The target is the NADH:ubiquinone oxidoreductase intermediate-associated protein 30 domain-containing protein, from Bacteria; the sequence shown may be one domain of it.

Target sequence: MLDFDTAAEAELFSPIDDAVMGGVSSSRLVVEEPGIAVFSGNVSLENNGGFASVRSLPRDWGTAAAREFVLRVRGDGKRYRFNVRTPDGPSAFRYEAPIETTAGAWAEVTIPIERLEAKAFGRRVPLVGAPDPARIRSLGFMISDRQAGPFRLEIDWIAWR

Starting minibinder, 63 residues: QREASIAETRRILEYYMKNGGKYIDRLLDEFEKYVNKLLRKGYITADDVEQFSFAADVVKEAQ

This is the structural model for those sequences.
Amino acid sequence: MLDFDTAAEAELFSPIDDAVMGGVSSSRLVVEEPGIAVFSGNVSLENNGGFASVRSLPRDWGTAAAREFVLRVRGDGKRYRFNVRTPDGPSAFRYEAPIETTAGAWAEVTIPIERLEAKAFGRRVPLVGAPDPARIRSLGFMISDRQAGPFRLEIDWIAWR
Amino acid sequence: QREASIAETRRILEYYMKNGGKYIDRLLDEFEKYVNKLLRKGYITADDVEQFSFAADVVKEAQ
């Protein structure tokens, strides 16, 4: 479980924003109070941009026996994506599931690992299927879908079981 | 070589954003092949590839 009781757990995550396109979106994941990490920043559509994301350093999270992720989050009403990566796929390859939020409401979001969908280059990657739980290494969050402006997603904990 | 490859790859995707329309899925298939070739040649990094994959999401969303 990631419960964000310390800043060190959030420091595993680094921004991957739209600078590759010359975009000016920004993001971070930081602990603002013990037990709460905040994925926040700004999405700009300027300069052909339109996404902000964070990705953890790869590590063995101990997910080999897990069937699902569960996240307790409080959003701003915008749509987010939870994603994971494995070492075997092309580096572009991520497995995603949506996080729908209602502004100001805490919710537990259950994401069965078998429902994570492989994506790369703007499309689903057919025939890959869901990730092997034993091989999950990087966790991440993303916002796009032309949702310009400030964004804020509070994360109490990320669990797998 | 990396900077030049990044700049050229960006220009391709910018062109697709403006001009892709109904052909966008086919264009993104070709883009993936191009970017993977740059990775195999060592001209760009795995992180660069991931960023362009996310950028392709935005290009698709703009259609």

Every structure, contact and outcome described here was computed, not measured in a laboratory.

The first design carries one mutation, S to D at position 53 in the binder's helix 3, and is compared with the starting design, the first reference. Relative to that reference, S to D at position 53 makes the binder a better predicted binder of the target. The original S53 hydrogen-bonds to the target's R94 and to the backbone of A92 and F121, and rests against the F121 side chain. D53 gives up the A92 bond, keeps both contacts with F121, and forms a salt bridge with R94. A negative charge probably suits this arginine-bearing surface better than a neutral hydroxyl. D53 is carried forward in the new reference.

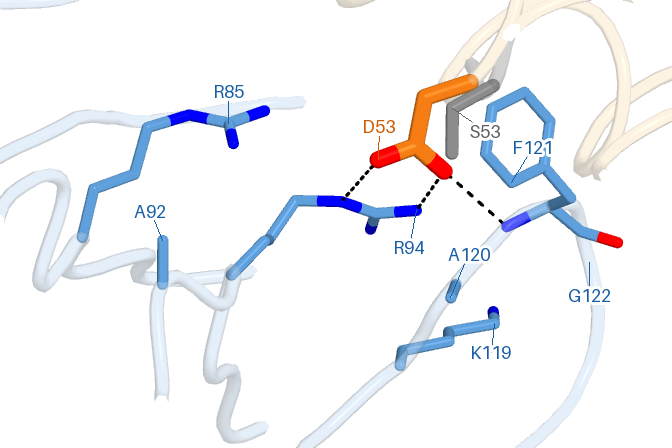
Close-up of S to D at position 53, with the old side chain in gray, the new one in orange and target residues R85, A92, R94, K119, A120, F121 and G122 in blue. Only one of the repeated predictions is pictured each time, with dashes for its possible hydrogen bonds; the text counts only contacts that most of the models share.

The next design combines four mutations: L to E at position 28 in helix 2, and E to K at position 50, V to L at position 58 and E to T at position 61, all in helix 3. Together they render the binder far less potent at binding the target, by prediction. In the reference, E50 forms salt bridges with the target's R55 and R85, E61 does the same with R81 and also hydrogen-bonds to S144 and the backbone of D145, V58 sits against G50 and F51, and L28 makes only slight contact near F121. The model cannot place the mutated binder reliably, so there are no new contacts to interpret. Putting a lysine where E50 faced two arginines likely brings repulsion, but the four changes cannot be separated. The reference stays as it was.

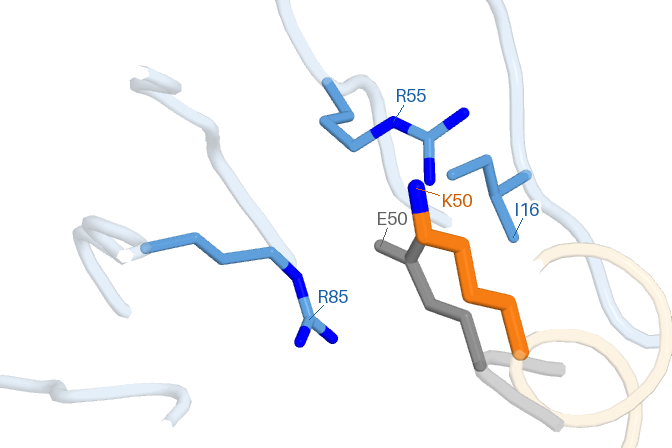
Close-up of E to K at position 50, with the variant laid onto the earlier design's pose and target residues I16, R55 and R85 drawn.

Now a single mutation, F to N at position 54 in helix 3. The predicted effect on target engagement is comparable to the reference. F54 lies against the target's I16, F51, S53, R94 and M142. N54 touches only F51 and M142 of that group, but adds a hydrogen bond to R94. Elsewhere, the binder's F52 loses its contact with M21, and D57 its hydrogen bond to the backbone of G122. The new polar bond may offset some of the lost hydrophobic contact. The mutation is not carried forward here.

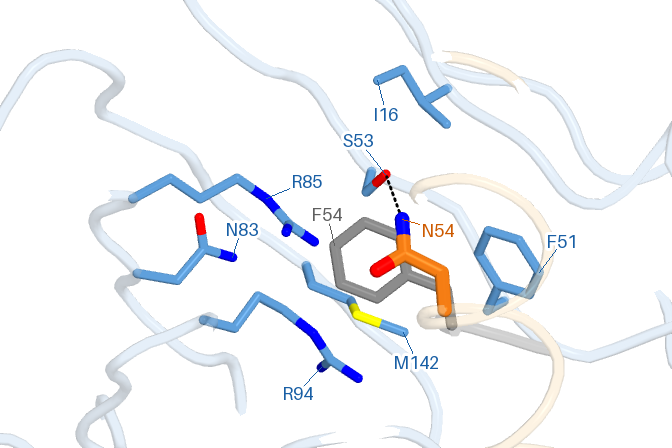
Close-up of F to N at position 54, with target residues I16, F51, S53, N83, R85, R94 and M142 drawn.

The same F to N at position 54 returns in the next design, joined by two helix 2 mutations, D to E at position 29 and N to Y at position 36. Relative to the reference, the three together make the binder a better predicted binder of the target. Y36 now lies against the target's F121, where N36 had no steady contact. E29 still touches R123, though without the salt bridge D29 made, and N54 hydrogen-bonds to S53 and R85. Since F to N at position 54 alone made little difference, the gain more likely involves the other two mutations, perhaps through the aromatic contact Y36 adds; neither was tested alone. All three are carried forward.

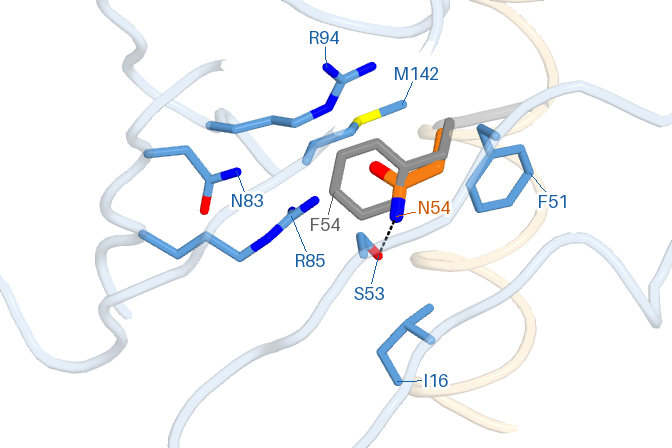
Close-up of F to N at position 54 in the three-mutation design, with target residues I16, F51, S53, N83, R85, R94 and M142 drawn.

Four mutations follow: V to M at position 35 and Y to W at position 36 in helix 2, and D to Y at position 53 and E to K at position 61 in helix 3. They render the binder far less potent at binding the target, by prediction. Y53 still touches R94 and F121 but has none of D53's salt bridges with R85 and R94. K61 comes near the like-charged R81, which E61 had paired with, though it gains a salt bridge with D145. M35 and W36 both lose most of their hold on F121. Losing negative charge beside the target's arginines is a plausible cause, but the shares of the four mutations are unknown. The reference is unchanged.

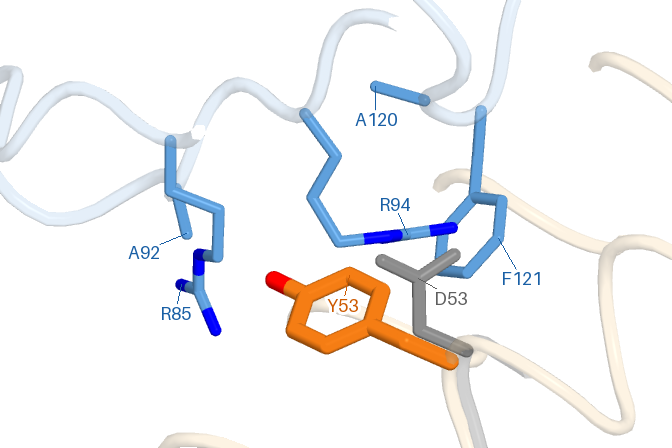
Close-up of D to Y at position 53, with target residues R85, A92, R94, A120 and F121 drawn.

The next design has L to N at position 13 in helix 1, D to E at position 25 and L to I at position 28 in helix 2, and F to M at position 52 in helix 3. The predicted effect on target engagement is a reduction relative to the reference. N13 still touches the target's M21, as L13 did, while M52 moves from V20 to M21 and I28 from R123 to F121. E25 loses the contact D25 had with R123, and D53, though not mutated, loses its salt bridge with R85. The weaker engagement of the arginines may contribute, but no single mutation can be blamed. None is kept.

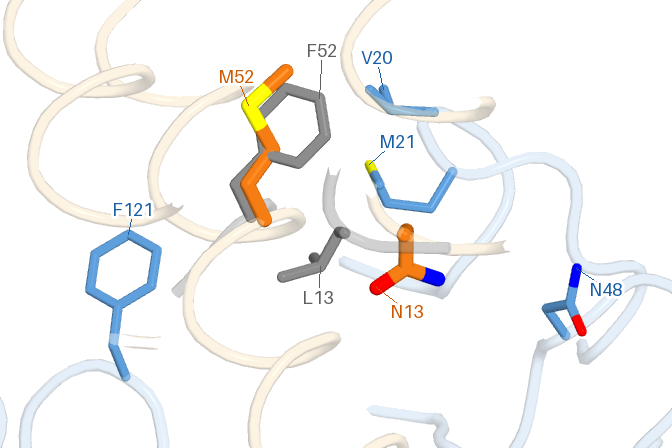
Close-up of F to M at position 52 and L to N at position 13, with target residues V20, M21, N48 and F121 drawn.

Then come M to R at position 17 and N to Y at position 19 in helix 1, K to E at position 37 in helix 2, and N to K at position 54 in helix 3. Relative to the reference, this set makes the binder a better predicted binder of the target. R17 adds a hydrogen bond to the target's N48, which M17 only touched, though it lies near the like-charged R146. K54 keeps the bond to S53, loses the one to R85, and reaches S53 and R94 as well as F51 and M142. Positions 19 and 37 have no steady target contact before or after. The longer, polar side chains at 17 and 54 may help, but the contributions are not isolated. All four mutations are carried forward.

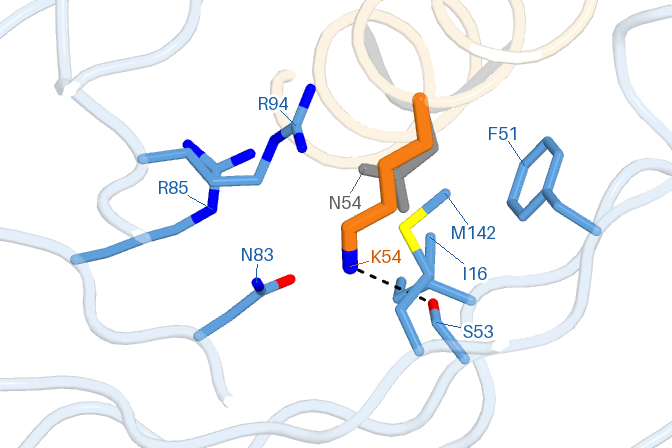
Close-up of N to K at position 54, with target residues I16, F51, S53, N83, R85, R94 and M142 drawn.

Another set of four has D to K at position 25, V to F at position 35 and Y to H at position 36 in helix 2, and D to Q at position 53 in helix 3. It renders the binder far less potent at binding the target, by prediction. Q53 keeps only the contact with F121, losing D53's salt bridges with R85 and R94 and its hydrogen bond to the F121 backbone. H36 retains P90 but not S91, F121 or the bond to the P90 backbone. K25 no longer meets R123, while F35 still touches F121. Neutralizing position 53 probably costs charge pairing, though the mutations came together. The reference stands.

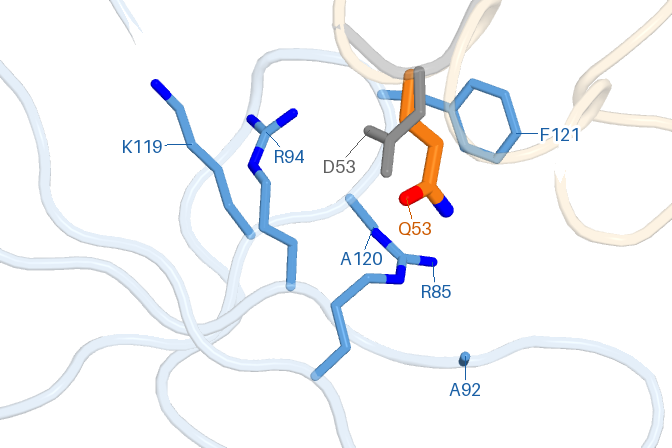
Close-up of D to Q at position 53, with target residues R85, A92, R94, K119, A120 and F121 drawn.

A single mutation comes next, A to S at position 55 in helix 3. Its predicted effect on target engagement is comparable to the reference. Both A55 and S55 rest against the target's M21. Around them, R10 loses its bond to the A19 backbone and its contact with G22, while E14 gains a hydrogen bond to N48. A small side chain replaces another small one, which fits the near-neutral result. The reference keeps A55.

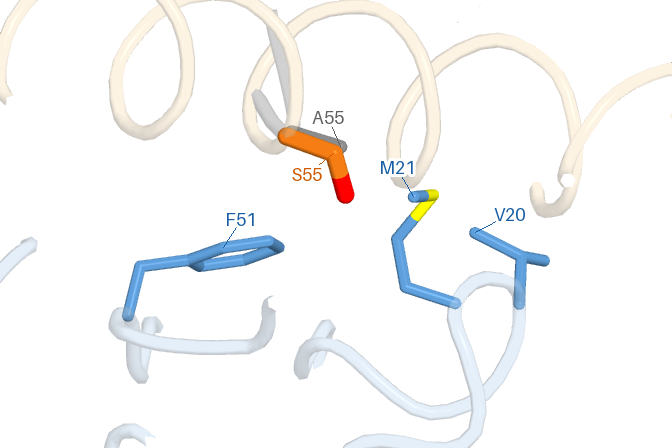
Close-up of A to S at position 55, with target residues V20, M21 and F51 drawn.

The next mutation is L to F at position 13 in helix 1. Relative to the reference, it makes the binder a poorer predicted binder of the target. F13 makes fuller contact with the target's M21 than L13, which only grazes it. The binder's E29 loses its salt bridge with R123, while K60 gains a bond to the G122 backbone. The contacts do not clearly explain the decline; more contact with M21 is evidently not enough. L13 remains.

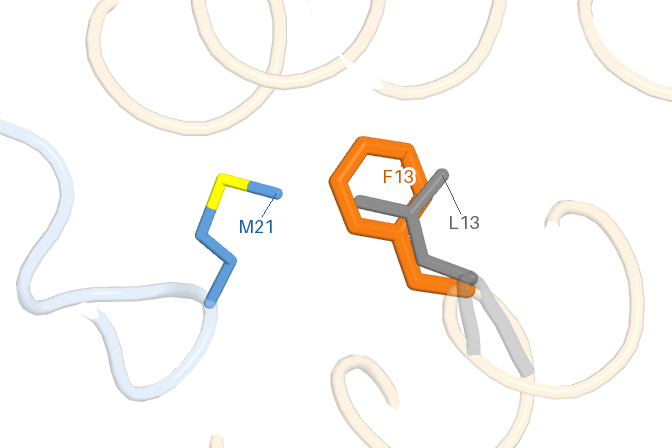
Close-up of L to F at position 13, with target residue M21 drawn.

At position 29 in helix 2, E to A is tried alone. It renders the binder neither more nor less potent at binding the target, by prediction. E29 touches the target's R123 and forms a salt bridge with it, whereas A29 has only slight contact. This charge pair therefore appears to add little, possibly because E32 also pairs with R123 in the reference. E29 is retained.

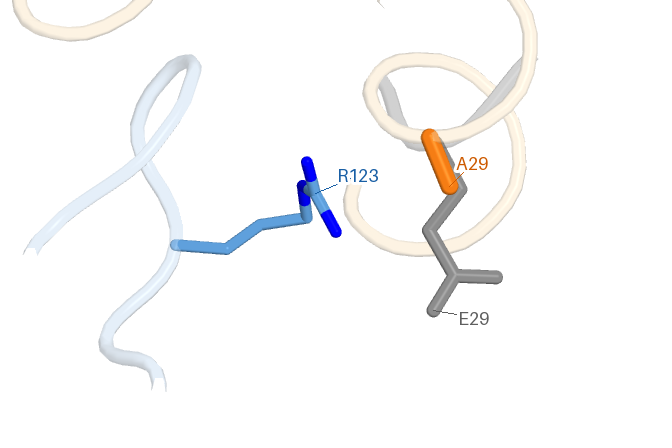
Close-up of E to A at position 29, with target residue R123 drawn.

K to R at position 54 in helix 3 is the next single mutation. The predicted effect on target engagement is comparable to the reference. R54 keeps K54's hydrogen bond to the target's S53 and its contacts with F51, R94 and M142, and adds I16, but now sits noticeably close to the like-charged R94. Both side chains are long and positively charged, so a similar result is unsurprising. K54 stays.

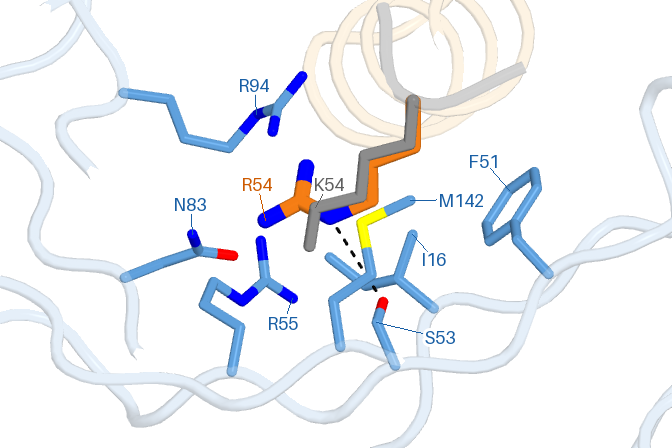
Close-up of K to R at position 54, with target residues I16, F51, S53, R55, N83, R94 and M142 drawn.

Four helix 3 mutations are then combined: D to E at position 47, V to Q at position 49, D to N at position 57 and K to R at position 60. Relative to the reference, they make the binder a poorer predicted binder of the target. D57 forms salt bridges with the target's R81, R94 and K119, despite lying near the acidic E96; N57 keeps a hydrogen bond to R94 and one to the G122 backbone, but no salt bridge. E47 loses D47's pairing with R55 and touches I16 instead. Q49 adds little, and R60 makes firmer contact with G122. Lost charge pairing is a likely factor, though not an isolated one. The reference is unchanged.

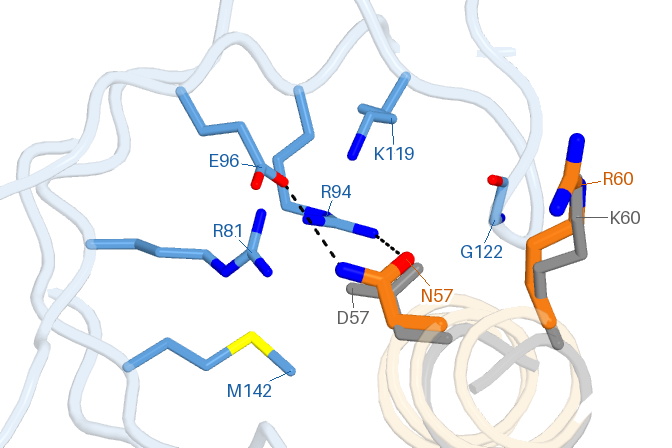
Close-up of D to N at position 57 and K to R at position 60, with target residues R81, R94, E96, K119, G122 and M142 drawn.

L to M at position 39 in helix 2 is tested alone. It renders the binder neither more nor less potent at binding the target, by prediction. L39 has only marginal contact with the target's P90, and M39 has no steady contact. One hydrophobic side chain replaces another at the edge of the interface, so a small effect is reasonable. L39 is kept.

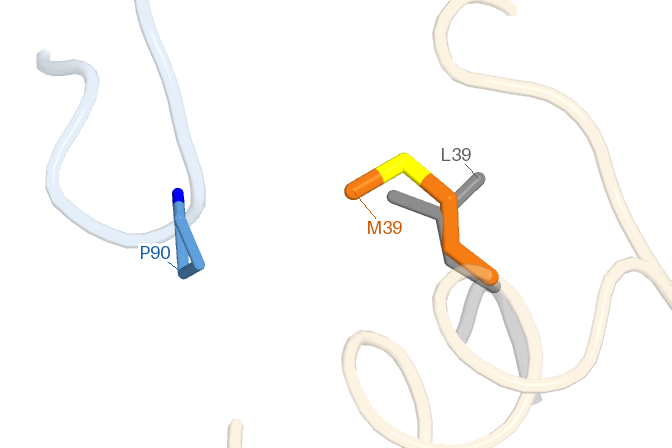
Close-up of L to M at position 39, with target residue P90 drawn.

The next design joins Y to F at position 36 in helix 2 with Q to F at position 51 and E to N at position 61 in helix 3. The predicted effect on target engagement is a large reduction relative to the reference. F36 still touches the target's F121 but loses P90, S91 and the hydrogen bond to the P90 backbone. F51 occupies the same ground as Q51, against I16 and V20. N61 keeps only a faint contact with D145, losing the salt bridge with R81 and the bonds to S144 and the D145 backbone. Removing polar and charged groups probably hurts, but the three effects cannot be divided. The reference stays.

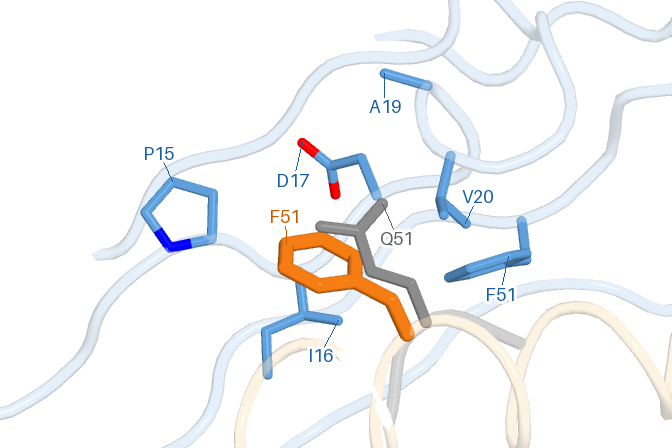
Close-up of Q to F at position 51, with target residues P15, I16, D17, A19, V20 and F51 drawn.

Position 54 in helix 3 is changed once more, K to F. Relative to the reference, this makes the binder a poorer predicted binder of the target. F54 touches the target's I16 as well as F51, S53, R94 and M142, but loses K54's hydrogen bond to S53. In helix 1, R10 also gives up its bond to the A19 backbone and its contact with G22. The loss of a polar, charged end may outweigh the added hydrophobic contact. K54 remains in the reference.

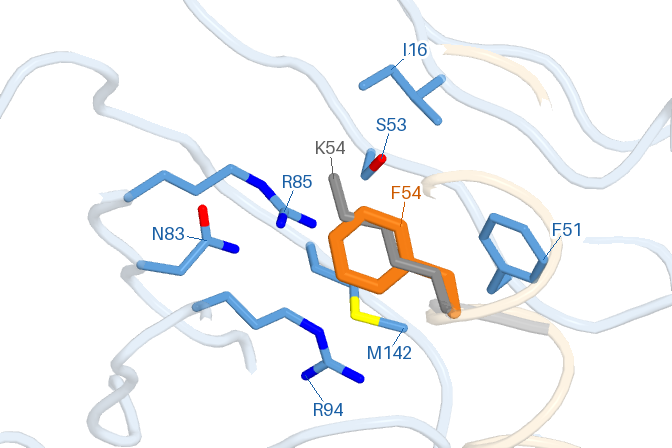
Close-up of K to F at position 54, with target residues I16, F51, S53, N83, R85, R94 and M142 drawn.

The best design overall is therefore the one that introduced R17, Y19, E37 and K54, on top of D53, E29 and Y36. It is predicted to bind far better than the starting design, and its modelled interface is confident.

Final binder sequence: QREASIAETRRILEYYRKYGGKYIDRLLEEFEKYVYELLRKGYITADDVEQFDKAADVVKEAQ

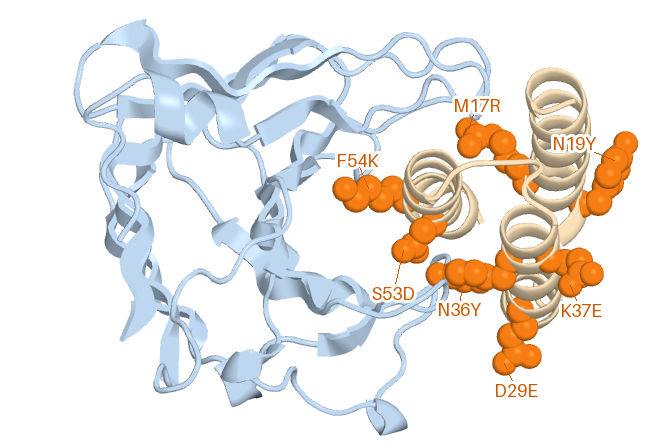
The whole final complex, with the target in pale blue, the binder in pale orange and the side chains that differ from the start as orange spheres.

Taken together, the predictions favor a binder that sets acidic side chains against this target's basic surface. Helix 3 carries most of that pairing: D47 with R55, E50 with R55 and R85, D53 with R85 and R94, D57 with R81, R94 and K119, and E61 with R81. The evidence is firmest at position 53, where S to D alone brings a gain; Y and Q there appear only in much poorer combinations. Replacements at 47, 50, 57 and 61 also accompany losses, but always alongside other mutations, so keeping the acids is a sensible default, not a proven need.

Around the target's F121 and P90, the predictions favor V35 and Y36. Y36 offers both an aromatic face and a hydrogen bond to the P90 backbone; W, H and F in its place all occur in much poorer designs, again never alone. Position 54 favors a long, basic side chain, with K and R about equal. F is poorer than K there, although F and N were equivalent in the starting context with D53, so the preference may depend on the surroundings. In helix 1, R10 and R17 supply polar contacts with the loops around A19, V20 and N48, and L13 is better left alone, since enlarging it to F is predicted to hurt.

Some positions are forgiving: 29 accepts A in place of E, 55 accepts S, and 39 accepts M, each with little predicted change. What to avoid is giving up acids that face the arginines, placing lysine among them without a clear acidic partner, and assuming that more hydrophobic contact means better binding, as F at 13 and at 54 both warn.